# Designing an antibody Fv against a ParB N-terminal domain-containing protein from Bacillota

Target sequence: KIRDIPISKIDVVPYHPFHVLMDEDMEQLVESIKRNGVMTPATVRLKEDGRYELISGHRRKKACELAGLETLKCEVKEL

Starting Fv, with heavy (HC) and light (LC) chains each numbered sequentially: VH: EVQLVQSGAEVKKPGESLKISCKGSGYSLTYDLISWVRQMPGKGLEWMGFIYPRNSETNYAPSFQGQVTISADKSISTAYLQWSSLKASDTAMYYCARISYTRAAGGFDSWGQGTLVTVSS VL: DIQMTQSPSSLSASVGDRVTITCRASQSIFILLAWYQQKPGKAPKLLIYAADNLHSGVPSRFSGSGSGTDFTLTISSLQPEDFATYYCQQFYSEPLTFGQGTKVEIK

This is the structural model for those sequences.
């Protein structure tokens, strides 16, 4: 099921801040998201505390944040 | 909401050691990048380095490498900045500040209140 | 290292004025730039992130623009509480670096 999840509720573990690469493809992704939104959802799982853990879509999450969005389009998976 | 609370002001003599602290509240601090920022009297902001408390990974600005030690105790959500031997030139305001790993898009969105360190004979 | 140069170093302005501060990076940083406000004796406060996004709670009279190497912070109508020092900061690559600051004073 696809939902718009508040970015503030999405945890990235393990995570290395600043290590999602800023390259030309990433810059183009940020600009595309500003124009069109995110077309392909990221994947998260629901945690016991009501927060989410990011399974895939790390570049999309960073690009959405740089684009100034507060939510991320996500598919919530059970694992 | 994240709050960063720093230890109180310090008055020290050259050669003394010092360790100041920055304590965060809430779950997300252990996953945040915690930076230390120096502001010398009447001067601008200088990034000193950061620590990722979860795995203790550090990175220092070149001018501070070997001059200070940044550390953390994730069990109490606290980061530290320490000197083994203070110099008068270490007199400054020291801020801790964070970038949340869940909001890697930028900027230091939370700052401690600052710790004034005065080093004089 | 990426050097950040602000212009001007200081300015005097009256309440109601439009104020523009510029920040130049020594190499492209895309949009990975933040602006901060600092009042005397206080910690800096984030105003703008990713060049043009207003941080939560910041008045709409503040705006940012730019990409690449040239960035601008604009205050559309200066208020008494806006007299402060403003810093830009890049977070494109380590070491993270700040501009030298721009002090905005009452004329």
């Amino acid at each position: 099921k696809i939902r718009d999840i508040p970015i503030s509720k999405i945890d990235v573990v393990p995570y290395h801040p600043f290590h999602v690469l800023m390259d030309e493809d990433m810059e183009q992704l940020v600009e595309s998201i500003k124009r069109n939104g995110v077309m392909t959802p990221a994947t998260v799982r629901l945690k016991e505390d009501g927060r989410y853990e990011l399974i895939s879509g790390h570049r999309r999450k960073k690009a959405c944040e740089l684009a100034g969005l507060e939510t991320l389009k996500c598919e919530v998976k059970e694992l | 909401e994240v709050q960063l609370v720093q230890s109180g002001a310090e008055v020290k003599k050259p050669g003394e050691s010092l360790k100041i602290s920055c304590k965060g509240s809430g779950y997300s601090l252990t996953y945040d990048l915690i930076s230390w920022v120096r502001q010398m009297p009447g001067k601008g902001l200088e990034w000193m380095g950061f620590i990722y408390p979860r795995n203790s990974e550090t990175n220092y600005a070149p001018s501070f490498q070997g001059q200070v030690t940044i550390s953390a105790d994730k069990s109490i959500s606290t980061a530290y900045l320490q000197w083994s031997s203070l110099k008068a030139s270490d007199t400054a305001m020291y801020y801790c500040a964070r970038i949340s790993y869940t909001r890697a898009a930028g900027g230091f969105d939370s700052w401690g209140q600052g710790t004034l360190v005065t080093v004089s004979s | 290292d990426i050097q950040m140069t602000q212009s001007p170093s200081s300015l005097s302005a009256s309440v109601g004025d439009r104020v523009t501060i510029t920040c130049r990076a020594s190499q492209s940083i895309f949009i990975l730039l933040a602006w901060y406000q600092q009042k005397p004796g206080k910690a800096p406060k984030l105003l703008i992130y990713a060049a043009d996004n207003l941080h939560s709670g910041v008045p709409s009279r503040f705006s940012g623009s730019g990409s690449g190497t040239d960035f601008t912070l604009t205050i559309s109508s200066l208020q008494p509480e806006d007299f402060a020092t403003y810093y830009c900061q890049q977070f494109y690559s380590e070491p993270l670096t700040f501009g030298q600051g721009t002090k905005v004073e009452i004329k």

Every structure and effect described here came from a computational prediction, not a measurement.

## Step 1: CDR-L1 and CDR-L3

Mutating LC Phe30 to Val and LC Phe91 to Thr lowered computed binding. Neither design could be placed reliably on the target, so contacts could not explain the drop. The starting Fv remained the template.

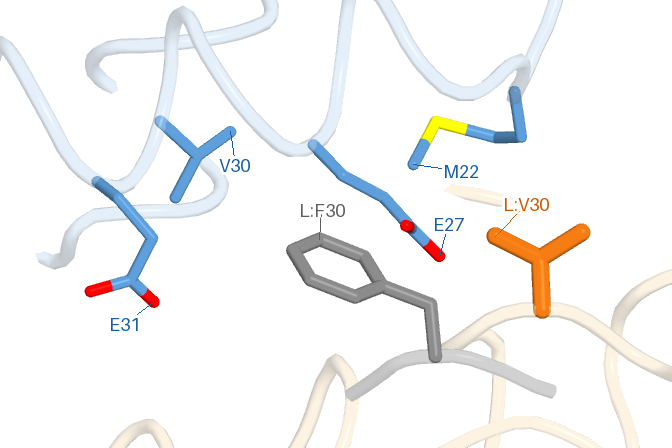
LC Phe30 to Val near target Met22, Glu27, Val30 and Glu31, with the old side chain gray, the new one orange and target residues blue. Throughout, dashed lines are the polar contacts of just the one model drawn; the description keeps to bonds found in a majority of the models.

## Step 2: CDR-L1

With LC Leu32 changed to Val, predicted affinity rose sharply. A well-defined complex emerged, with Val32 against target Met22 and helical Leu66. The shorter side chain probably fitted this nonpolar patch more easily. The variant became the template.

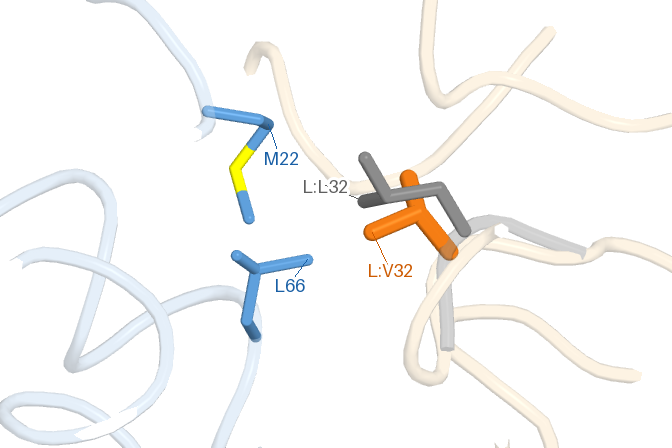
LC Leu32 to Val beside target Met22 and Leu66.

## Step 3: CDR-L1

LC Phe30 to Ile and LC Val32 to Glu produced a far poorer predicted binder, and were discarded. In the template, Phe30 lay against target Met22, Glu27, Val30 and Glu31; the variant had no dependable binding mode. Losing the ring or placing a charge against target Met22 and Leu66 could each have been responsible.

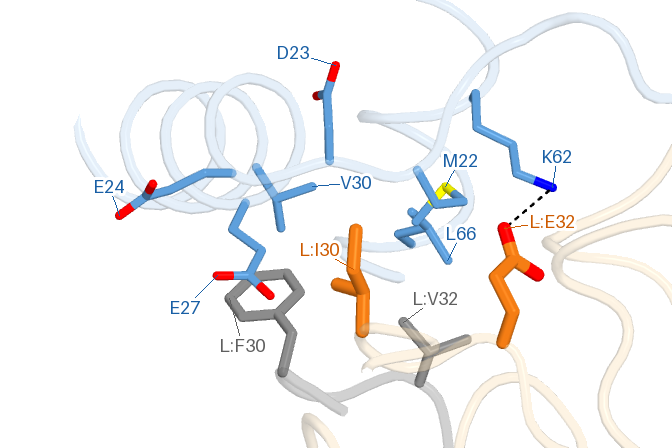
LC Phe30 to Ile and Val32 to Glu near target Met22, Glu27, Val30 and Leu66.

## Step 4: CDR-H3 and CDR-L3

HC Arg103 to Ser, HC Ala104 to Leu and LC Glu94 to Leu together sent computed binding up substantially. Ser103 gave up arginine's salt bridge to target Glu70 and hydrogen bond to the Leu69 backbone, but bonded to Glu65. Whereas Ala104 had touched target Tyr15 and Pro17, Leu104 reached Val12, His16, Val20, His58, Lys61 and Lys62, keeping its backbone bond to Glu65. LC Leu94 offered target Phe18 a nonpolar neighbor in place of an acid.

Better burial of nonpolar surface plausibly contributed, though no mutation was tested alone. All three entered the template.

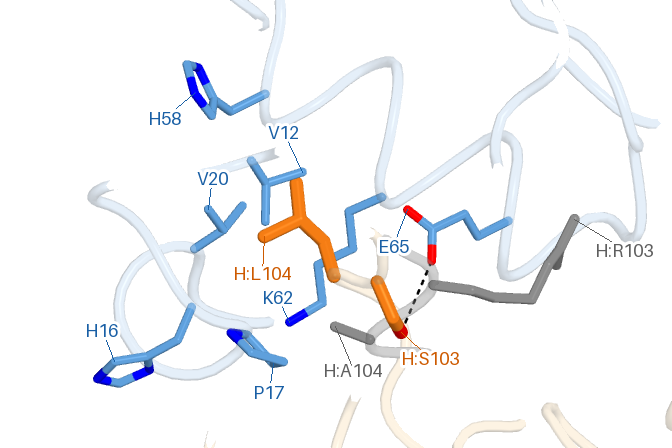
HC Ala104 to Leu and Arg103 to Ser with target Val12, His16, Val20, His58, Lys62 and Glu65.

## Step 5: CDR-H3 and CDR-L3

The combination of HC Gly107 to Pro and LC Phe91 to Leu was predicted to stabilize the complex, and was carried forward. Position 107 made no lasting target contact, and either residue at 91 only grazed target Phe18. HC Leu104 exchanged its contact with target Lys61 for one with Tyr15. Proline may have stiffened the loop, but the contacts gave no clear explanation.

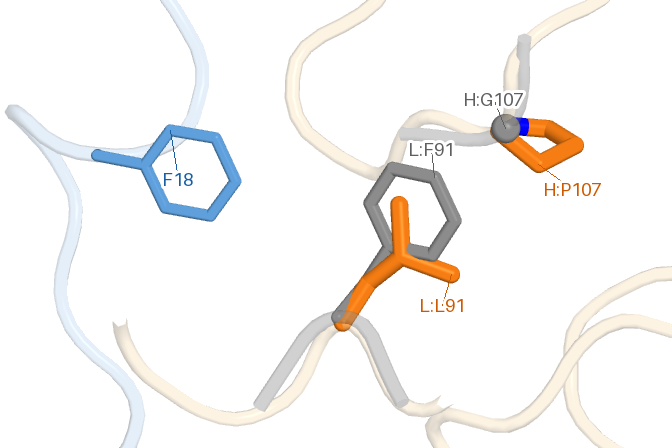
LC Phe91 to Leu and HC Gly107 to Pro, shown with target Phe18.

## Step 6: CDR-H3

Changing HC Tyr101 to His left predicted affinity about the same. Both rings rested on target Asp11, and both residues formed a backbone-to-backbone hydrogen bond with Val12. Such a bond needs no particular side chain, which may explain the tolerance. Tyr101 was retained.

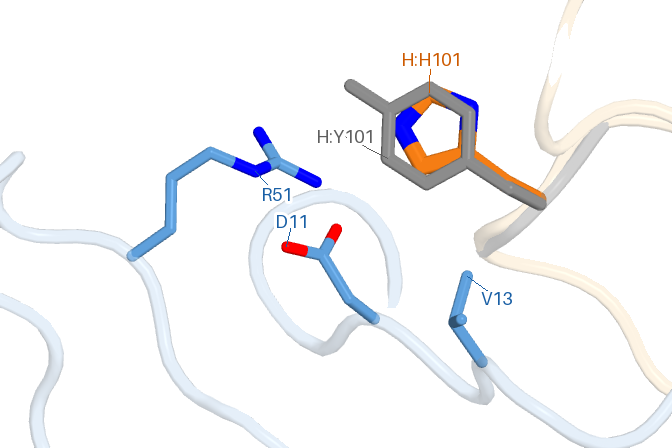
HC Tyr101 to His near target Asp11, Val13 and Arg51.

## Step 7: CDR-H3

A variant with HC Ile99 to Val and HC Thr102 to Leu scored below the template and was dropped. Val99 still touched target Pro17. Leu102 kept the backbone bond to target Lys61 but lay against Asp11 instead of Ser8 and Ile10. HC Ala105 also lost target Leu66, although its backbone gained a bond to Glu65. The changed side chains may have seated the loop less well.

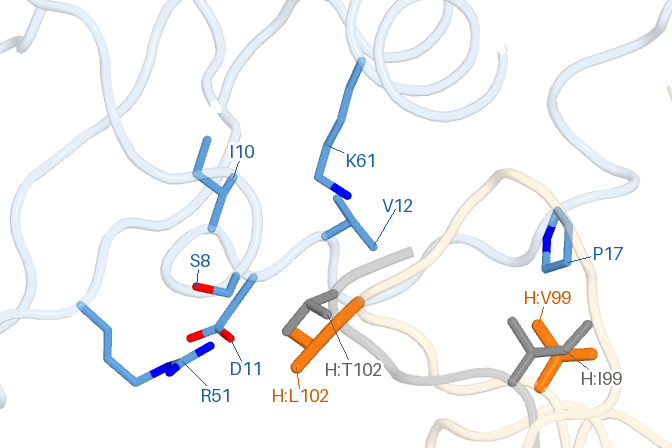
HC Thr102 to Leu and Ile99 to Val with target Ser8, Ile10, Asp11, Pro17 and Lys61.

## Step 8: CDR-H3

When HC Leu104 alone was mutated to Lys, computed binding went down steeply. Leucine had nestled among target Val12, Tyr15, His16, Val20, His58 and Lys62; with lysine, the model could not settle on a complex. Burying a positive charge in this partly nonpolar pocket, beside another lysine, was probably costly. Leu104 stayed.

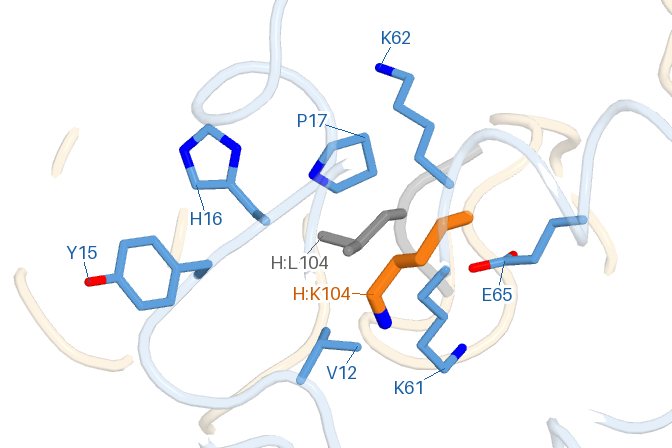
HC Leu104 to Lys, overlaid on the template's pose, with target Val12, Tyr15, His16 and Lys62.

## Step 9: CDR-H1, CDR-H3 and CDR-L2

HC Tyr27 to Ser, HC Gly106 to Tyr and LC Ala50 to Tyr were predicted to destabilize the complex severely. The faint target contacts of Tyr27 (Asp11, Val13, Lys47) and Gly106 (Pro17) disappeared, while LC Tyr50 met target Leu66 as alanine had. In CDR-H2, Tyr52 lost its bond to the target Pro14 backbone, and Arg54 and Glu57 no longer pressed against Pro14 and His16, respectively. The added bulk may have shifted the Fv. The template was unchanged.

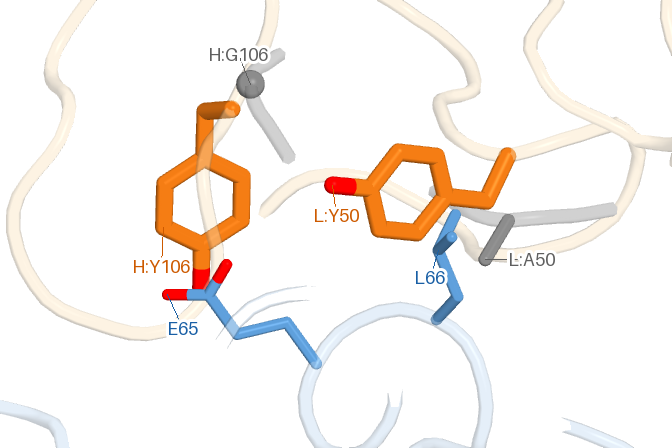
LC Ala50 to Tyr and HC Gly106 to Tyr near target Glu65 and Leu66.

## Step 10: CDR-H2

Predicted affinity fell on mutating HC Tyr52 to Leu. Tyrosine had lain against target Pro14 and His16 and hydrogen-bonded to the Pro14 backbone. Leucine merely brushed these loop residues, and HC Glu57 stopped resting against His16. The site appeared to favor a broad ring with a hydroxyl, and Tyr52 was kept.

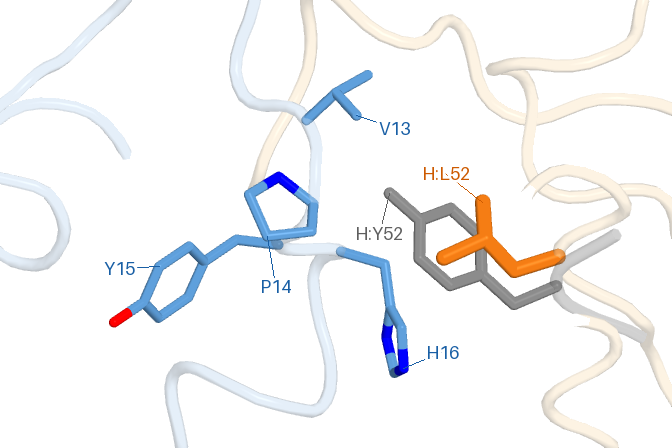
HC Tyr52 to Leu beside target Val13, Pro14, Tyr15 and His16.

## Step 11: CDR-H3

HC Ile99 to Thr with HC Leu104 to Ala scored far below the template. Thr99 stayed against target Pro17, but Ala104 retained only its contact with Lys62 and its backbone bond to Glu65. HC Tyr101 also lost its backbone pairing with target Val12. An underfilled pocket was a likely cause, though the polar threonine may have contributed. Neither mutation was adopted.

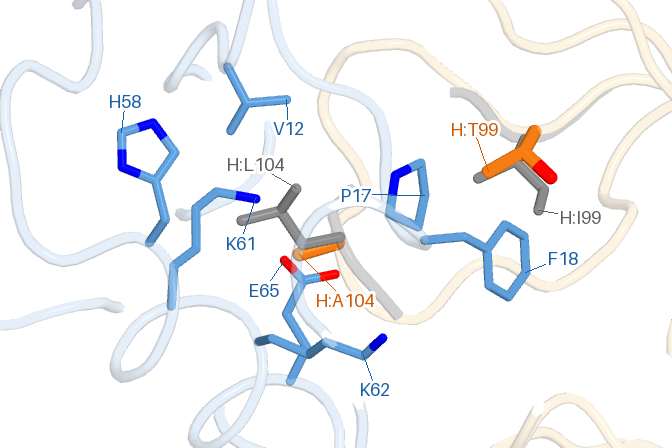
HC Leu104 to Ala and Ile99 to Thr with target Val12, Pro17, His58, Lys62 and Glu65.

## Step 12: CDR-H1 and CDR-H2

Computed binding held roughly steady with HC Tyr31 to Val and HC Arg54 to Val. Val31 preserved the contact with target Val13, while Val54 kept Pro14 and added Val13. Modest nonpolar contact seemed sufficient along this loop, without the ring or the charge. The template was left as it was.

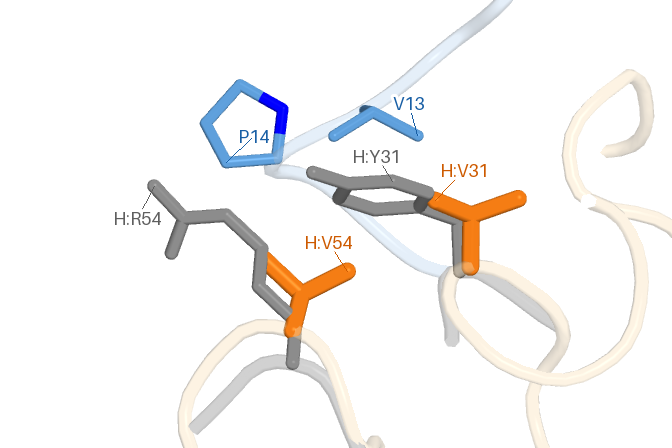
HC Arg54 to Val and Tyr31 to Val beside target Val13 and Pro14.

## Step 13: CDR-H2 and CDR-H3

Introducing HC Phe50 to Glu and HC Gly106 to Asn made a much poorer predicted binder, which was rejected. Its placement on the target was uncertain. Phe50 had contacted target His16 and Phe18, aromatic partners that a carboxylate would cover poorly. Gly106 had scarcely reached target Pro17, but the loop may have needed its small size or flexibility.

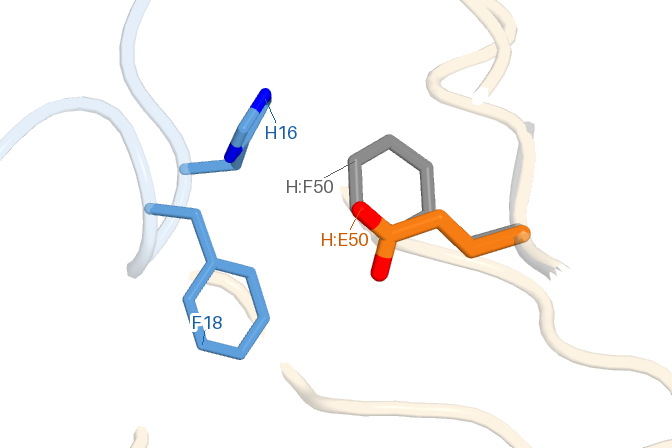
HC Phe50 to Glu, overlaid on the template's pose, with target His16 and Phe18.

## Step 14: CDR-H3, CDR-L1 and CDR-L3

Three reversions, HC Leu104 to Ala, LC Val32 to Leu and LC Leu94 to Glu, caused a large fall in predicted affinity. Ala104 again left most of its pocket untouched, and Glu94 made no sustained contact with target Phe18. Leu32 still reached target Met22 and Leu66. A new salt bridge between LC Asp52 and target Lys34 apparently could not offset the losses, and the template stood.

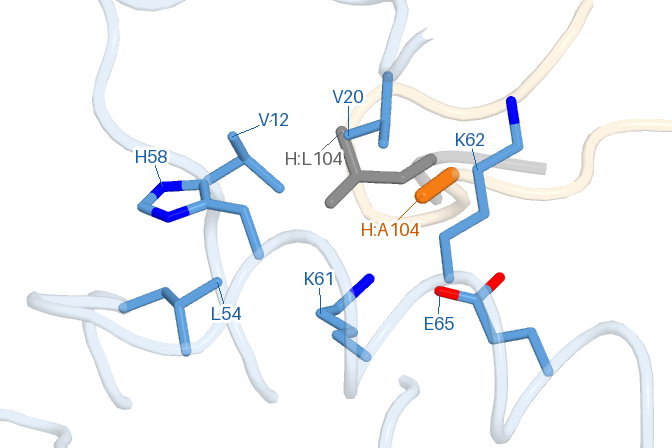
HC Leu104 to Ala with target Val12, Val20, His58, Lys62 and Glu65.

## Step 15: CDR-H3

Computed binding went far down with HC Ser103 to Leu and HC Leu104 to Ala, and both were set aside. No reliable complex was obtained. The pair removed the hydroxyl available to target Glu65 and shortened the pocket-filling side chain. A leucine one position earlier apparently could not stand in for Leu104.

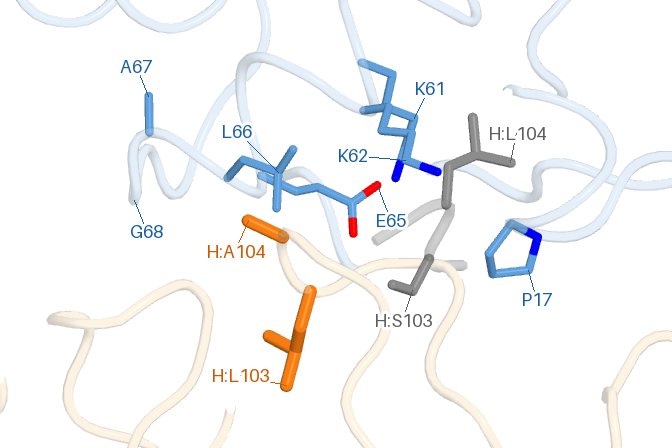
HC Leu104 to Ala and Ser103 to Leu, overlaid on the template's pose, with target Lys62, Glu65 and Leu66.

## Step 16: CDR-H3

HC Leu104 to Met and HC Gly106 to Glu were predicted to destabilize the complex greatly. The Fv could not be positioned with confidence. Methionine is nonpolar but lacks leucine's branched shape, while glutamate added bulk and charge near target Pro17. Either might have disturbed the loop, and neither was kept.

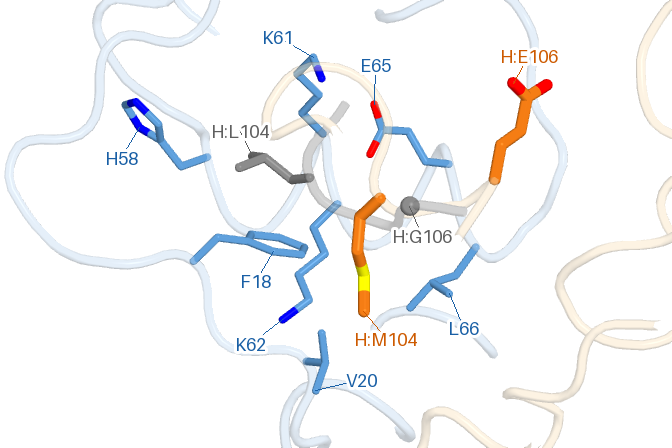
HC Leu104 to Met and Gly106 to Glu with target Phe18, Val20, His58 and Lys62.

## Step 17: CDR-H3

The single mutation HC Ile99 to Lys scored far below the template. Lysine kept target Pro17 and even reached Phe18, but HC Leu104 lost target His16 and Val20, and HC Glu57 lost its hydrogen bond to His16. A long, charged side chain on this nonpolar patch seemed to unsettle neighboring contacts. Ile99 remained.

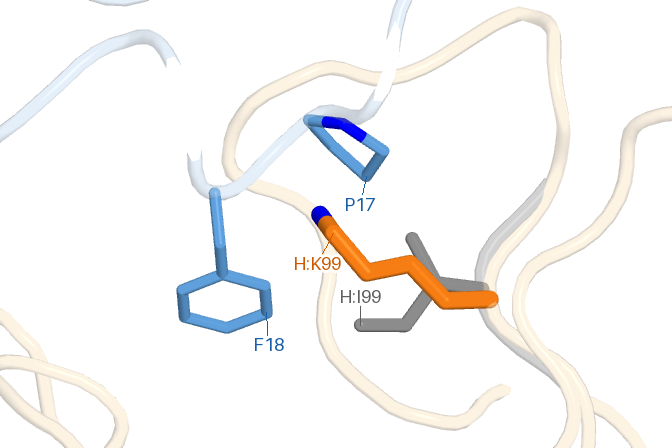
HC Ile99 to Lys beside target Pro17 and Phe18.

## Step 18: CDR-H2 and CDR-H3

With HC Glu57 to Tyr, HC Thr102 to Glu and HC Leu104 to His, predicted affinity fell heavily. No credible binding mode remained. The mutations removed the carboxylate that had bonded to target His16 and His19, put a charge where threonine had met Ser8 and Ile10, and gave the leucine pocket a polar ring. Their effects could not be separated, and none was retained.

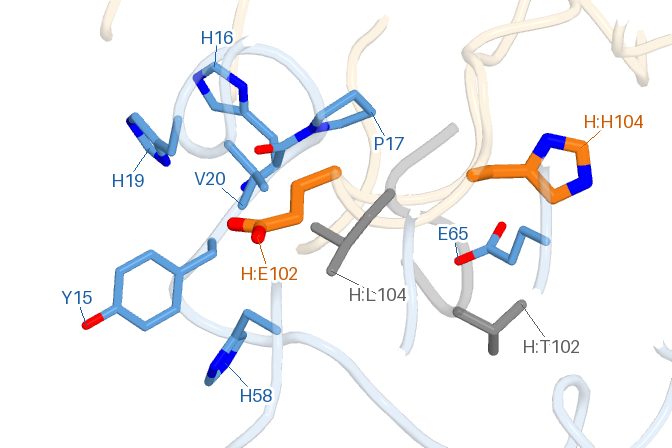
HC Leu104 to His and Thr102 to Glu, overlaid on the template's pose, with target Tyr15, His16, Val20 and His58.

## The final design and what the target favors

The template from step 5 was the best overall and a far better predicted binder than the starting Fv. It carried HC Ser103, Leu104 and Pro107 with LC Val32, Leu91 and Leu94.

Final sequence: VH: EVQLVQSGAEVKKPGESLKISCKGSGYSLTYDLISWVRQMPGKGLEWMGFIYPRNSETNYAPSFQGQVTISADKSISTAYLQWSSLKASDTAMYYCARISYTSLAGPFDSWGQGTLVTVSS VL: DIQMTQSPSSLSASVGDRVTITCRASQSIFIVLAWYQQKPGKAPKLLIYAADNLHSGVPSRFSGSGSGTDFTLTISSLQPEDFATYYCQQLYSLPLTFGQGTKVEIK

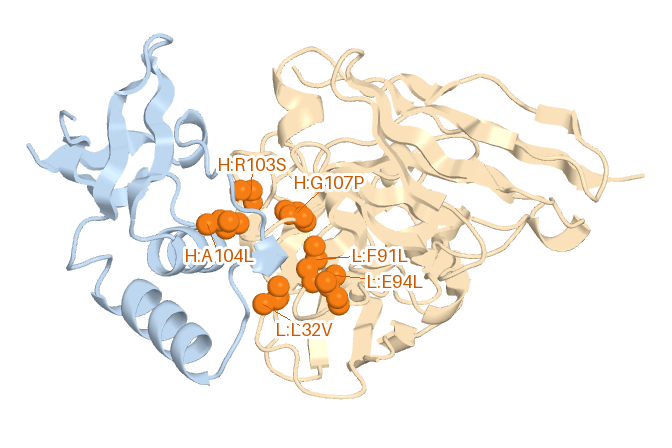
The final complex, with the target pale blue, the binder pale orange and side chains differing from the start as orange spheres.

The predictions favored leucine at HC 104, filling the pocket between the target's Val12–Val20 stretch and its His58–Lys62 helix. Every replacement lowered computed binding sharply, although only lysine was tested alone. Nearby, the preferred design had small polar residues, HC Thr102 against target Ser8 and Ile10 and HC Ser103 bonded to Glu65, with glycine at HC 106.

Target Pro17 and Phe18 were best matched by nonpolar residues: HC Ile99 and Phe50, and LC Leu94. HC Tyr52 and Glu57 supplied hydrogen bonds to the target Pro14 backbone and to His16 and His19, respectively. On the light chain, the predictions favored compact Val32 against target Met22 and Leu66, with Phe30 alongside. HC 31, 54 and 101 tolerated the substitutions tried.

The predictions argued against placing charges on the nonpolar patches, shrinking HC Leu104 or removing the HC Tyr52 ring and hydroxyl, and more tentatively against enlarging HC Gly106.